The surface this nanobody covers on its target, a bacterial HicB family antitoxin from a type II toxin-antitoxin system, is a stretch of β-strands with a helix alongside. The strands mix aromatic, small and acidic side chains, while the helix presents a largely hydrophobic face.

Target sequence: MTTKSRPKSLRLTAEVWKEGSMYTAYCRELDLASCGRTIEEAWNNLREVFQIFLKETSQKGTLKELLAEAGLMDQGDRIGRPEHFIGHLELPLPS

Starting nanobody: EVQLVESGGGLVQAGGSLRLSCVASGITEDLRNVAWYRQPPGNERDWVATILRYMTNYADSVKGRFTVSRDNAKNTLYLQMNSLEPEDTATYYCWDYRHKIWGQGTLVTVSS

Computed backbone of the complex, before any changes:
Amino acid sequence: MTTKSRPKSLRLTAEVWKEGSMYTAYCRELDLASCGRTIEEAWNNLREVFQIFLKETSQKGTLKELLAEAGLMDQGDRIGRPEHFIGHLELPLPS
Amino acid sequence: EVQLVESGGGLVQAGGSLRLSCVASGITEDLRNVAWYRQPPGNERDWVATILRYMTNYADSVKGRFTVSRDNAKNTLYLQMNSLEPEDTATYYCWDYRHKIWGQGTLVTVSS
Repeated sequence: MTTKSRPKSLRLTAEVWKEGSMYTAYCRELDLASCGRTIEEAWNNLREVFQIFLKETSQKGTLKELLAEAGLMDQGDRIGRPEHFIGHLELPLPS
Repeated sequence: EVQLVESGGGLVQAGGSLRLSCVASGITEDLRNVAWYRQPPGNERDWVATILRYMTNYADSVKGRFTVSRDNAKNTLYLQMNSLEPEDTATYYCWDYRHKIWGQGTLVTVSS
């Protein structure tokens, strides 16, 4: 076979926080969210939301446009945001 | 610039109903992921309901009595509140996950 296989994955960023009795998981790149009674539940529900999103947008033929609009680019073995670093800073409060 | 404006609050007797609206402006895409919160007098904001693109969830205290819905053509989110109780008295806010903004709130007072 002369055609090279391109196994692709989609790399997304998610944040999880608690709101009242529920944890919310949110993906800013695609504006998709989920919730759950635990962090793990919210996270797994977000994964399910991604699967539904991918199926729906692929069937509608809008997936490529939506990924590009979100700034997600071909990085070789994955599609994701280029050179994206996330971290936390901890700073003392003044007296 | 994105703004959320709640409306539909007022005074209602226990057992009554109200429908709240949250209207978004300055958004070029449909509202997708929005929540309702409420702040009872003298208390912290507490989660009420979330409407997400593919799922909806409610706080246990409001399940079966409150329903969220949306009208994408109007960029409007609705909260239908039935069987209201005095404990539902609060200022109700909508929250947009993407823009991390609150509306200005609409007051609901439920009298016994």

All the structures and every verdict on binding here come from computation, with no experimental measurement behind them. Residues are numbered sequentially along each chain, not by an antibody scheme.

At the start, the binder's CDR3 lays Tyr97 against the target's Trp17, Thr24 and Tyr26, and CDR2 sets Tyr54 against the helix. Between them, the target's Asp31 is held by the binder's Asn33 and Arg98.

Round 1 makes the CDR3 mutation R98K, which performs about level with the starting design in silico. Arginine forms a salt bridge with the target's Asp31, whereas lysine only grazes Asp31 and Tyr26, and some CDR2 contacts also lapse. The salt bridge therefore seems dispensable here. The starting design stays in place.

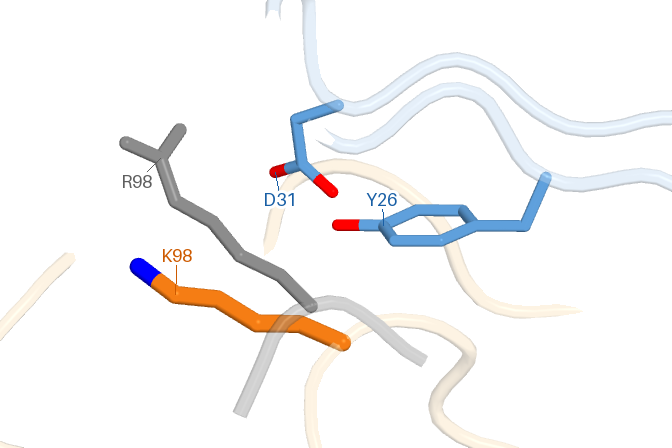
R98K beside target Tyr26 and Asp31, with the old side chain in gray, the new one in orange and target residues in blue. Throughout, dashed lines are the polar contacts of just the one model drawn; some don't hold up in repeat predictions, and the text doesn't count them.

In round 2, R53K/Y54G/Y97M underperforms the starting design in silico. The binder's Arg53 only brushes the target, but Tyr54 lies against the helix's Val49, Ile52 and Phe53 and hydrogen bonds to Glu56. Glycine removes that side chain, while methionine replaces the ring at 97. Losing both aromatics is a plausible cause, but the variant cannot be placed reliably, so its contacts are unknown.

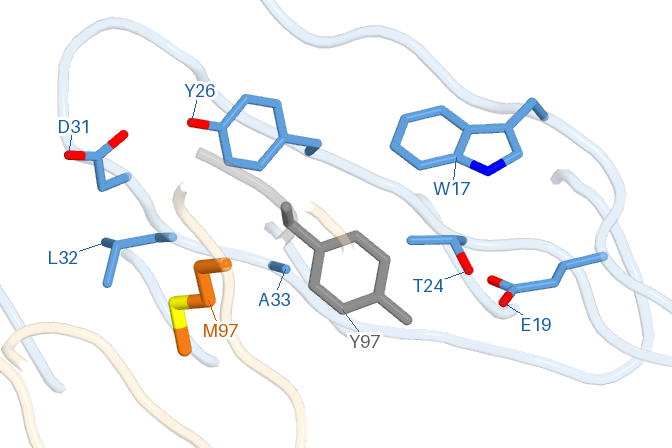
Y97M, with target residues including Trp17, Thr24 and Tyr26.

Round 3 tries N33K/Y97H/R98T, and it too underperforms in silico. Asn33, in CDR1, normally hydrogen bonds to both the backbone and the side chain of the target's Asp31. This variant changes both main partners of that aspartate and puts a smaller, more polar ring at 97. No dependable binding mode emerges to show which mutation matters.

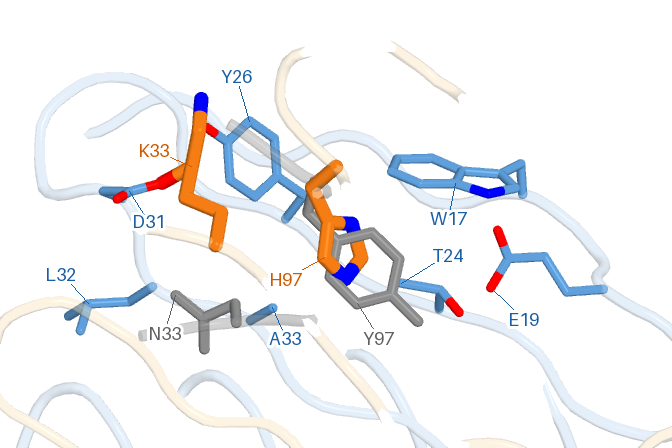
N33K and Y97H near target Trp17, Tyr26, Asp31 and Ala33.

Y54G/N57K/Y97F, in round 4, underperforms the starting design in silico. The binder again gives up its ring on the helix, a long charged lysine replaces the asparagine touching the target's Cys35, and position 97 loses a hydroxyl. The glycine looks the most drastic change, though with three mutations and an uncertain placement that is only an inference.

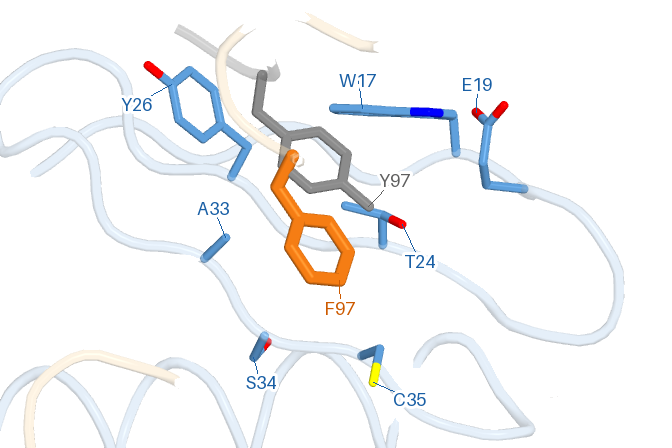
Y97F, with target residues including Trp17, Glu19, Thr24 and Tyr26.

Round 5 brings R32N/N33D/R53Q, which also underperforms in silico. The binder's two arginines make only glancing contact beforehand, and the variant has no trustworthy position on the target. An aspartate at 33 would face the target's Asp31, so repulsion is a reasonable suspect, perhaps aggravated by removing two positive charges near an acidic surface.

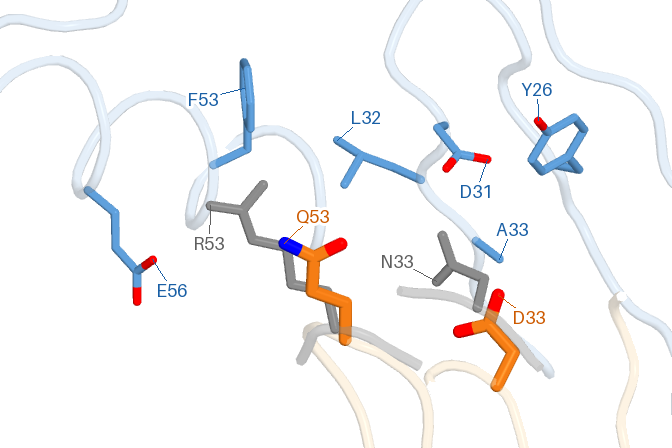
N33D and R53Q near target Asp31, Leu32, Phe53 and Glu56.

With L52M alone, round 6 outperforms the starting design in silico. Leucine at this CDR2 position rests on the target's Ala33 and Ser34, and methionine keeps both while reaching Cys35. Its longer, unbranched chain probably follows this run of small strand residues more easily. The binder's Trp47 also gains contact with the target's Glu19, and its Arg53 with Phe53. This becomes the best design so far.

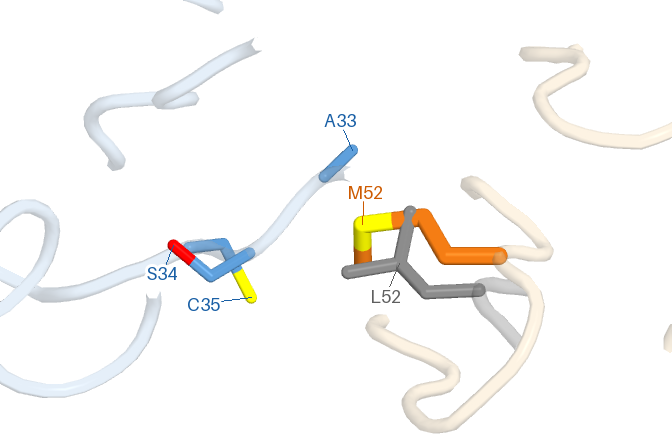
L52M along target Ala33, Ser34 and Cys35.

Round 7 adds R32H/Y97F/R98K and outperforms the L52M design in silico. In that parent, the binder's Arg32 forms a salt bridge with the target's Asp31, which His32 hardly reaches. Phe97 gives up the tyrosine's hydrogen bond to the target's Glu19, stays on Trp17, Thr24, Tyr26 and Ala33, and gains a backbone hydrogen bond to Arg28. Lys98, like the arginine it replaces, touches Asp31 and makes a backbone hydrogen bond to Arg28.

The ring at 97 apparently does its job without a hydroxyl, as suits a partly aromatic patch, but no single mutation can take the credit. All three are carried forward with L52M.

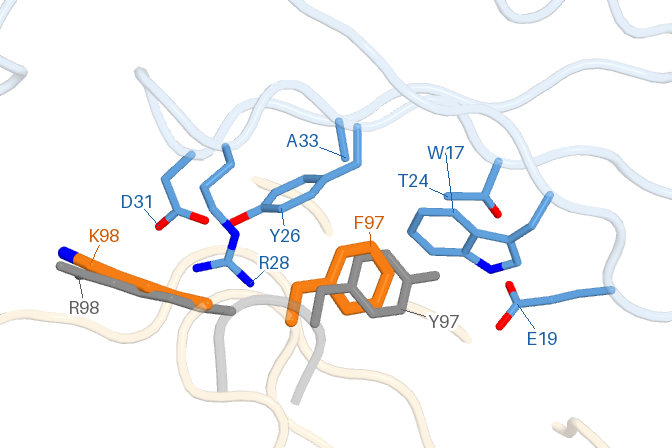
Y97F and R98K near target Trp17, Tyr26, Arg28 and Asp31.

In round 8, F97R underperforms the best design so far by a wide margin in silico. A flexible, charged side chain replaces the ring that sat on the target's Trp17 and Tyr26, and the nanobody no longer docks convincingly. Arginine is presumably costly to bury there and a poor copy of the ring's shape.

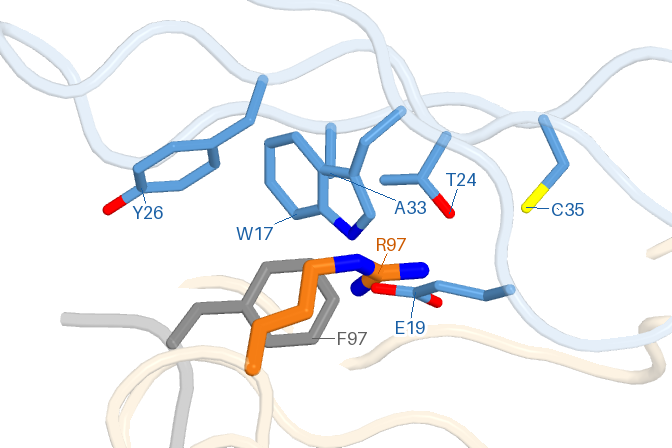
F97R, with target residues including Trp17, Glu19, Thr24 and Tyr26.

Round 9 combines H32R/M52I/F97I and heavily underperforms in silico. Arg32 regains contact with the target's Asp31, but the branched Ile52 touches only Ala33, letting go of Ser34 and Cys35. Ile97 meets the same patch as phenylalanine, yet the backbone hydrogen bonds from binder positions 97 and 98 to the target's Arg28 disappear. These losses seem to outweigh some packing gained elsewhere, though their shares cannot be separated.

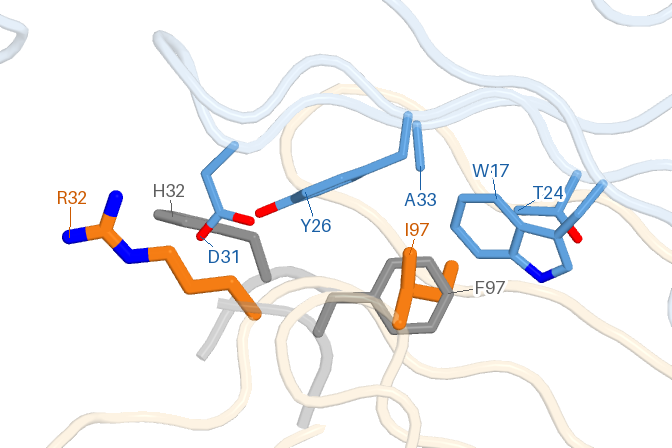
F97I and H32R near target Trp17, Thr24, Tyr26 and Asp31.

The single mutation of round 10, N33S, underperforms in silico. Serine still hydrogen bonds to the target's Asp31 and now touches Tyr26, but the bond to the Asp31 backbone is gone. A short hydroxyl probably cannot serve both partners as the asparagine amide does.

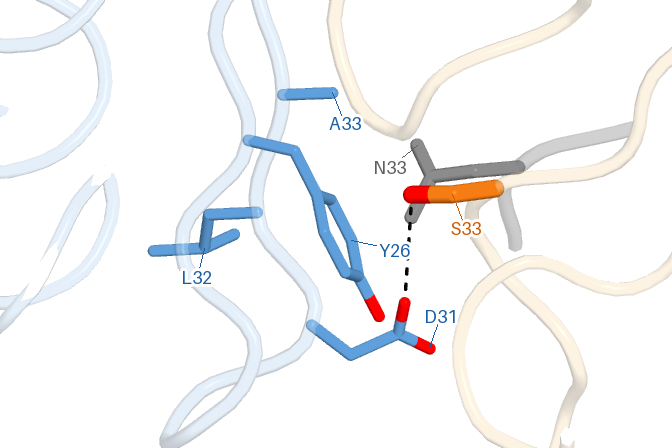
N33S beside target Tyr26, Asp31, Leu32 and Ala33.

Y54K follows in round 11 and underperforms sharply in silico. Tyrosine covers the target's Val49, Ile52 and Phe53 and hydrogen bonds to Glu56. Lysine could in principle pair with that glutamate, but no credible complex results, which suggests that charge cannot replace a broad hydrophobic contact.

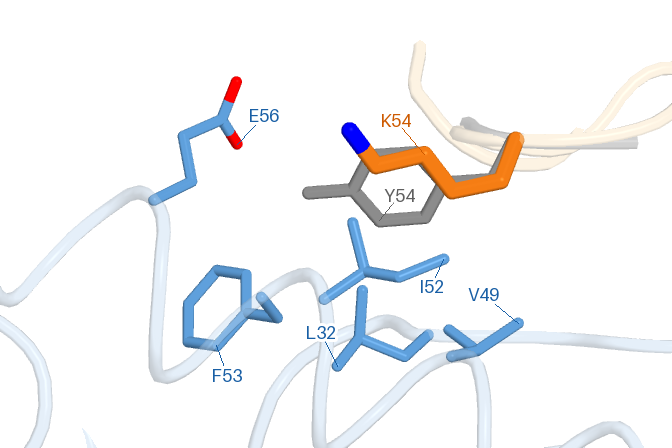
Y54K, laid onto the earlier design's pose, against target Val49, Ile52, Phe53 and Glu56.

Round 12 tests N33H, which underperforms the best design so far in silico. Histidine abandons the hydrogen bonds to the target's Asp31 and leans on Trp17, Tyr26 and Ala33, while the binder's Phe97 loses contact with Thr24, Tyr26 and Ala33. The two rings appear to compete for one patch. With serine also falling short, asparagine's particular reach and bonding look important.

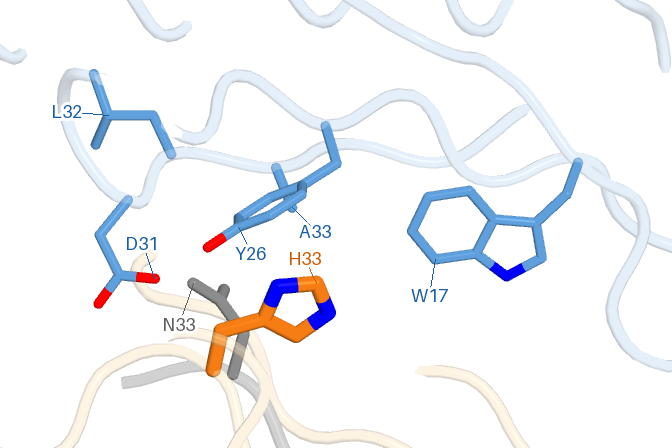
N33H near target Trp17, Tyr26, Asp31 and Ala33.

In round 13, F97N greatly underperforms in silico. The contacts of the new asparagine cannot be read, because the binder's placement is unreliable. A small polar amide is unlikely to cover the target's Trp17 and Tyr26 as the ring does, so the trouble with arginine here was probably more than its charge.

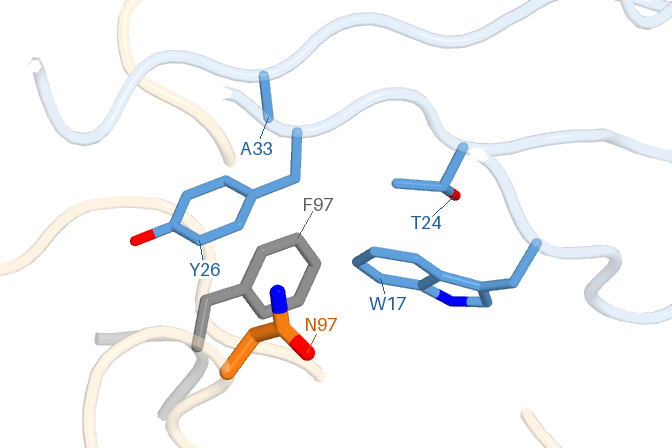
F97N, laid onto the earlier design's pose, by target Trp17, Thr24, Tyr26 and Ala33.

Round 14 alters CDR2 with M52L/Y54M/T56D, and the result underperforms by a long way in silico. It undoes the methionine that reached the target's Cys35, takes the ring off the helix, and puts a charge where the binder's Thr56 just skims Cys35. Any of these could contribute, and the modelled complex is too uncertain to distinguish them.

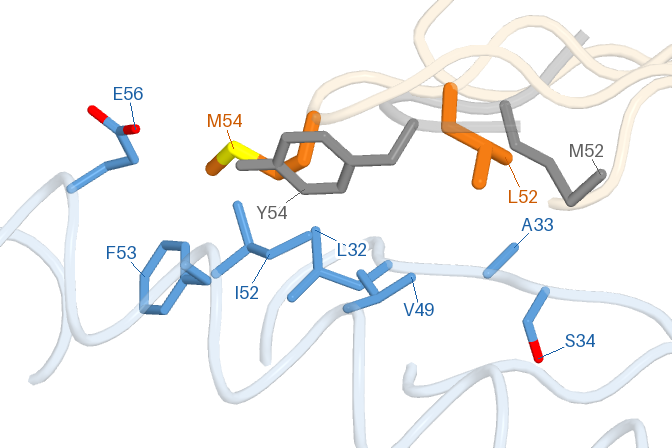
Y54M and M52L near target Ala33, Ser34, Val49, Ile52 and Phe53.

N57S, in round 15, outperforms the best design so far in silico. Asparagine touches the target's Met22 and Cys35, and serine keeps only Cys35. Meanwhile the binder's framework Trp47 regains Met22, and its Met55 picks up the target's Asn45. The smaller side chain may give its neighbours room to settle. The mutation is kept.

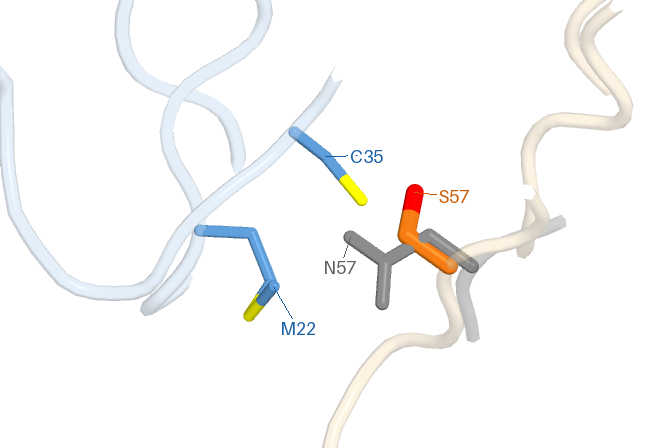
N57S beside target Met22 and Cys35.

Round 16 puts Y54R into that design, and in silico it underperforms severely. Tyrosine's packing on the helix and its hydrogen bond to the target's Glu56 give way to no well-defined complex. As with lysine, a positive charge seems a poor exchange for the ring.

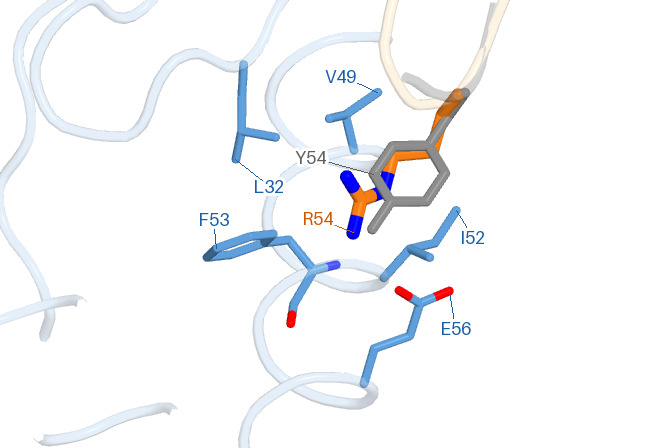
Y54R, laid onto the earlier design's pose, against target Val49, Ile52, Phe53 and Glu56.

The best design overall comes from round 15 and carries R32H/L52M/N57S/Y97F/R98K. It far outperforms the start in silico, although its predicted interface is only moderately confident.

Final sequence: EVQLVESGGGLVQAGGSLRLSCVASGITEDLHNVAWYRQPPGNERDWVATIMRYMTSYADSVKGRFTVSRDNAKNTLYLQMNSLEPEDTATYYCWDFKHKIWGQGTLVTVSS

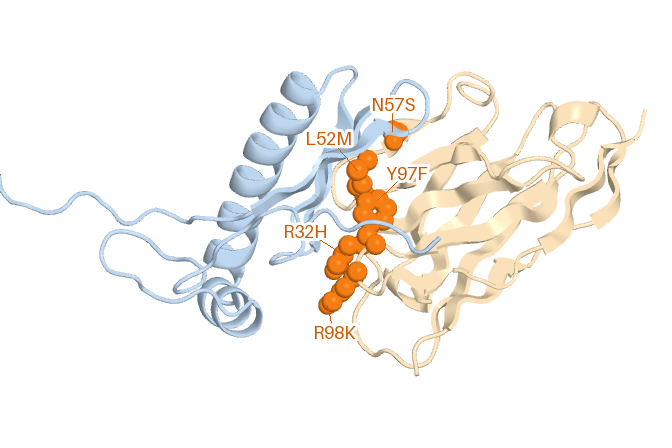
The whole final complex, with the target pale blue, the binder pale orange and side chains that differ from the start as orange spheres.

Against this target, the predictions favor two aromatic anchors on the binder: Tyr54 on the helix's hydrophobic face, hydrogen bonding to Glu56, and a ring at 97, phenylalanine in the best design, over the target's Trp17, Thr24, Tyr26 and Ala33. Between them they favor Asn33 holding the target's Asp31 by backbone and side chain, a flexible Met52 along the strand from Ala33 to Cys35, and a small serine at 57. Binder position 98 accepts arginine or lysine, and the CDR3 backbone hydrogen bonds to the target's Arg28 look worth preserving. The predictions disfavor positive charge at 54, arginine or asparagine at 97, and serine or histidine at 33. Every combination that removes either aromatic ring also fares worse.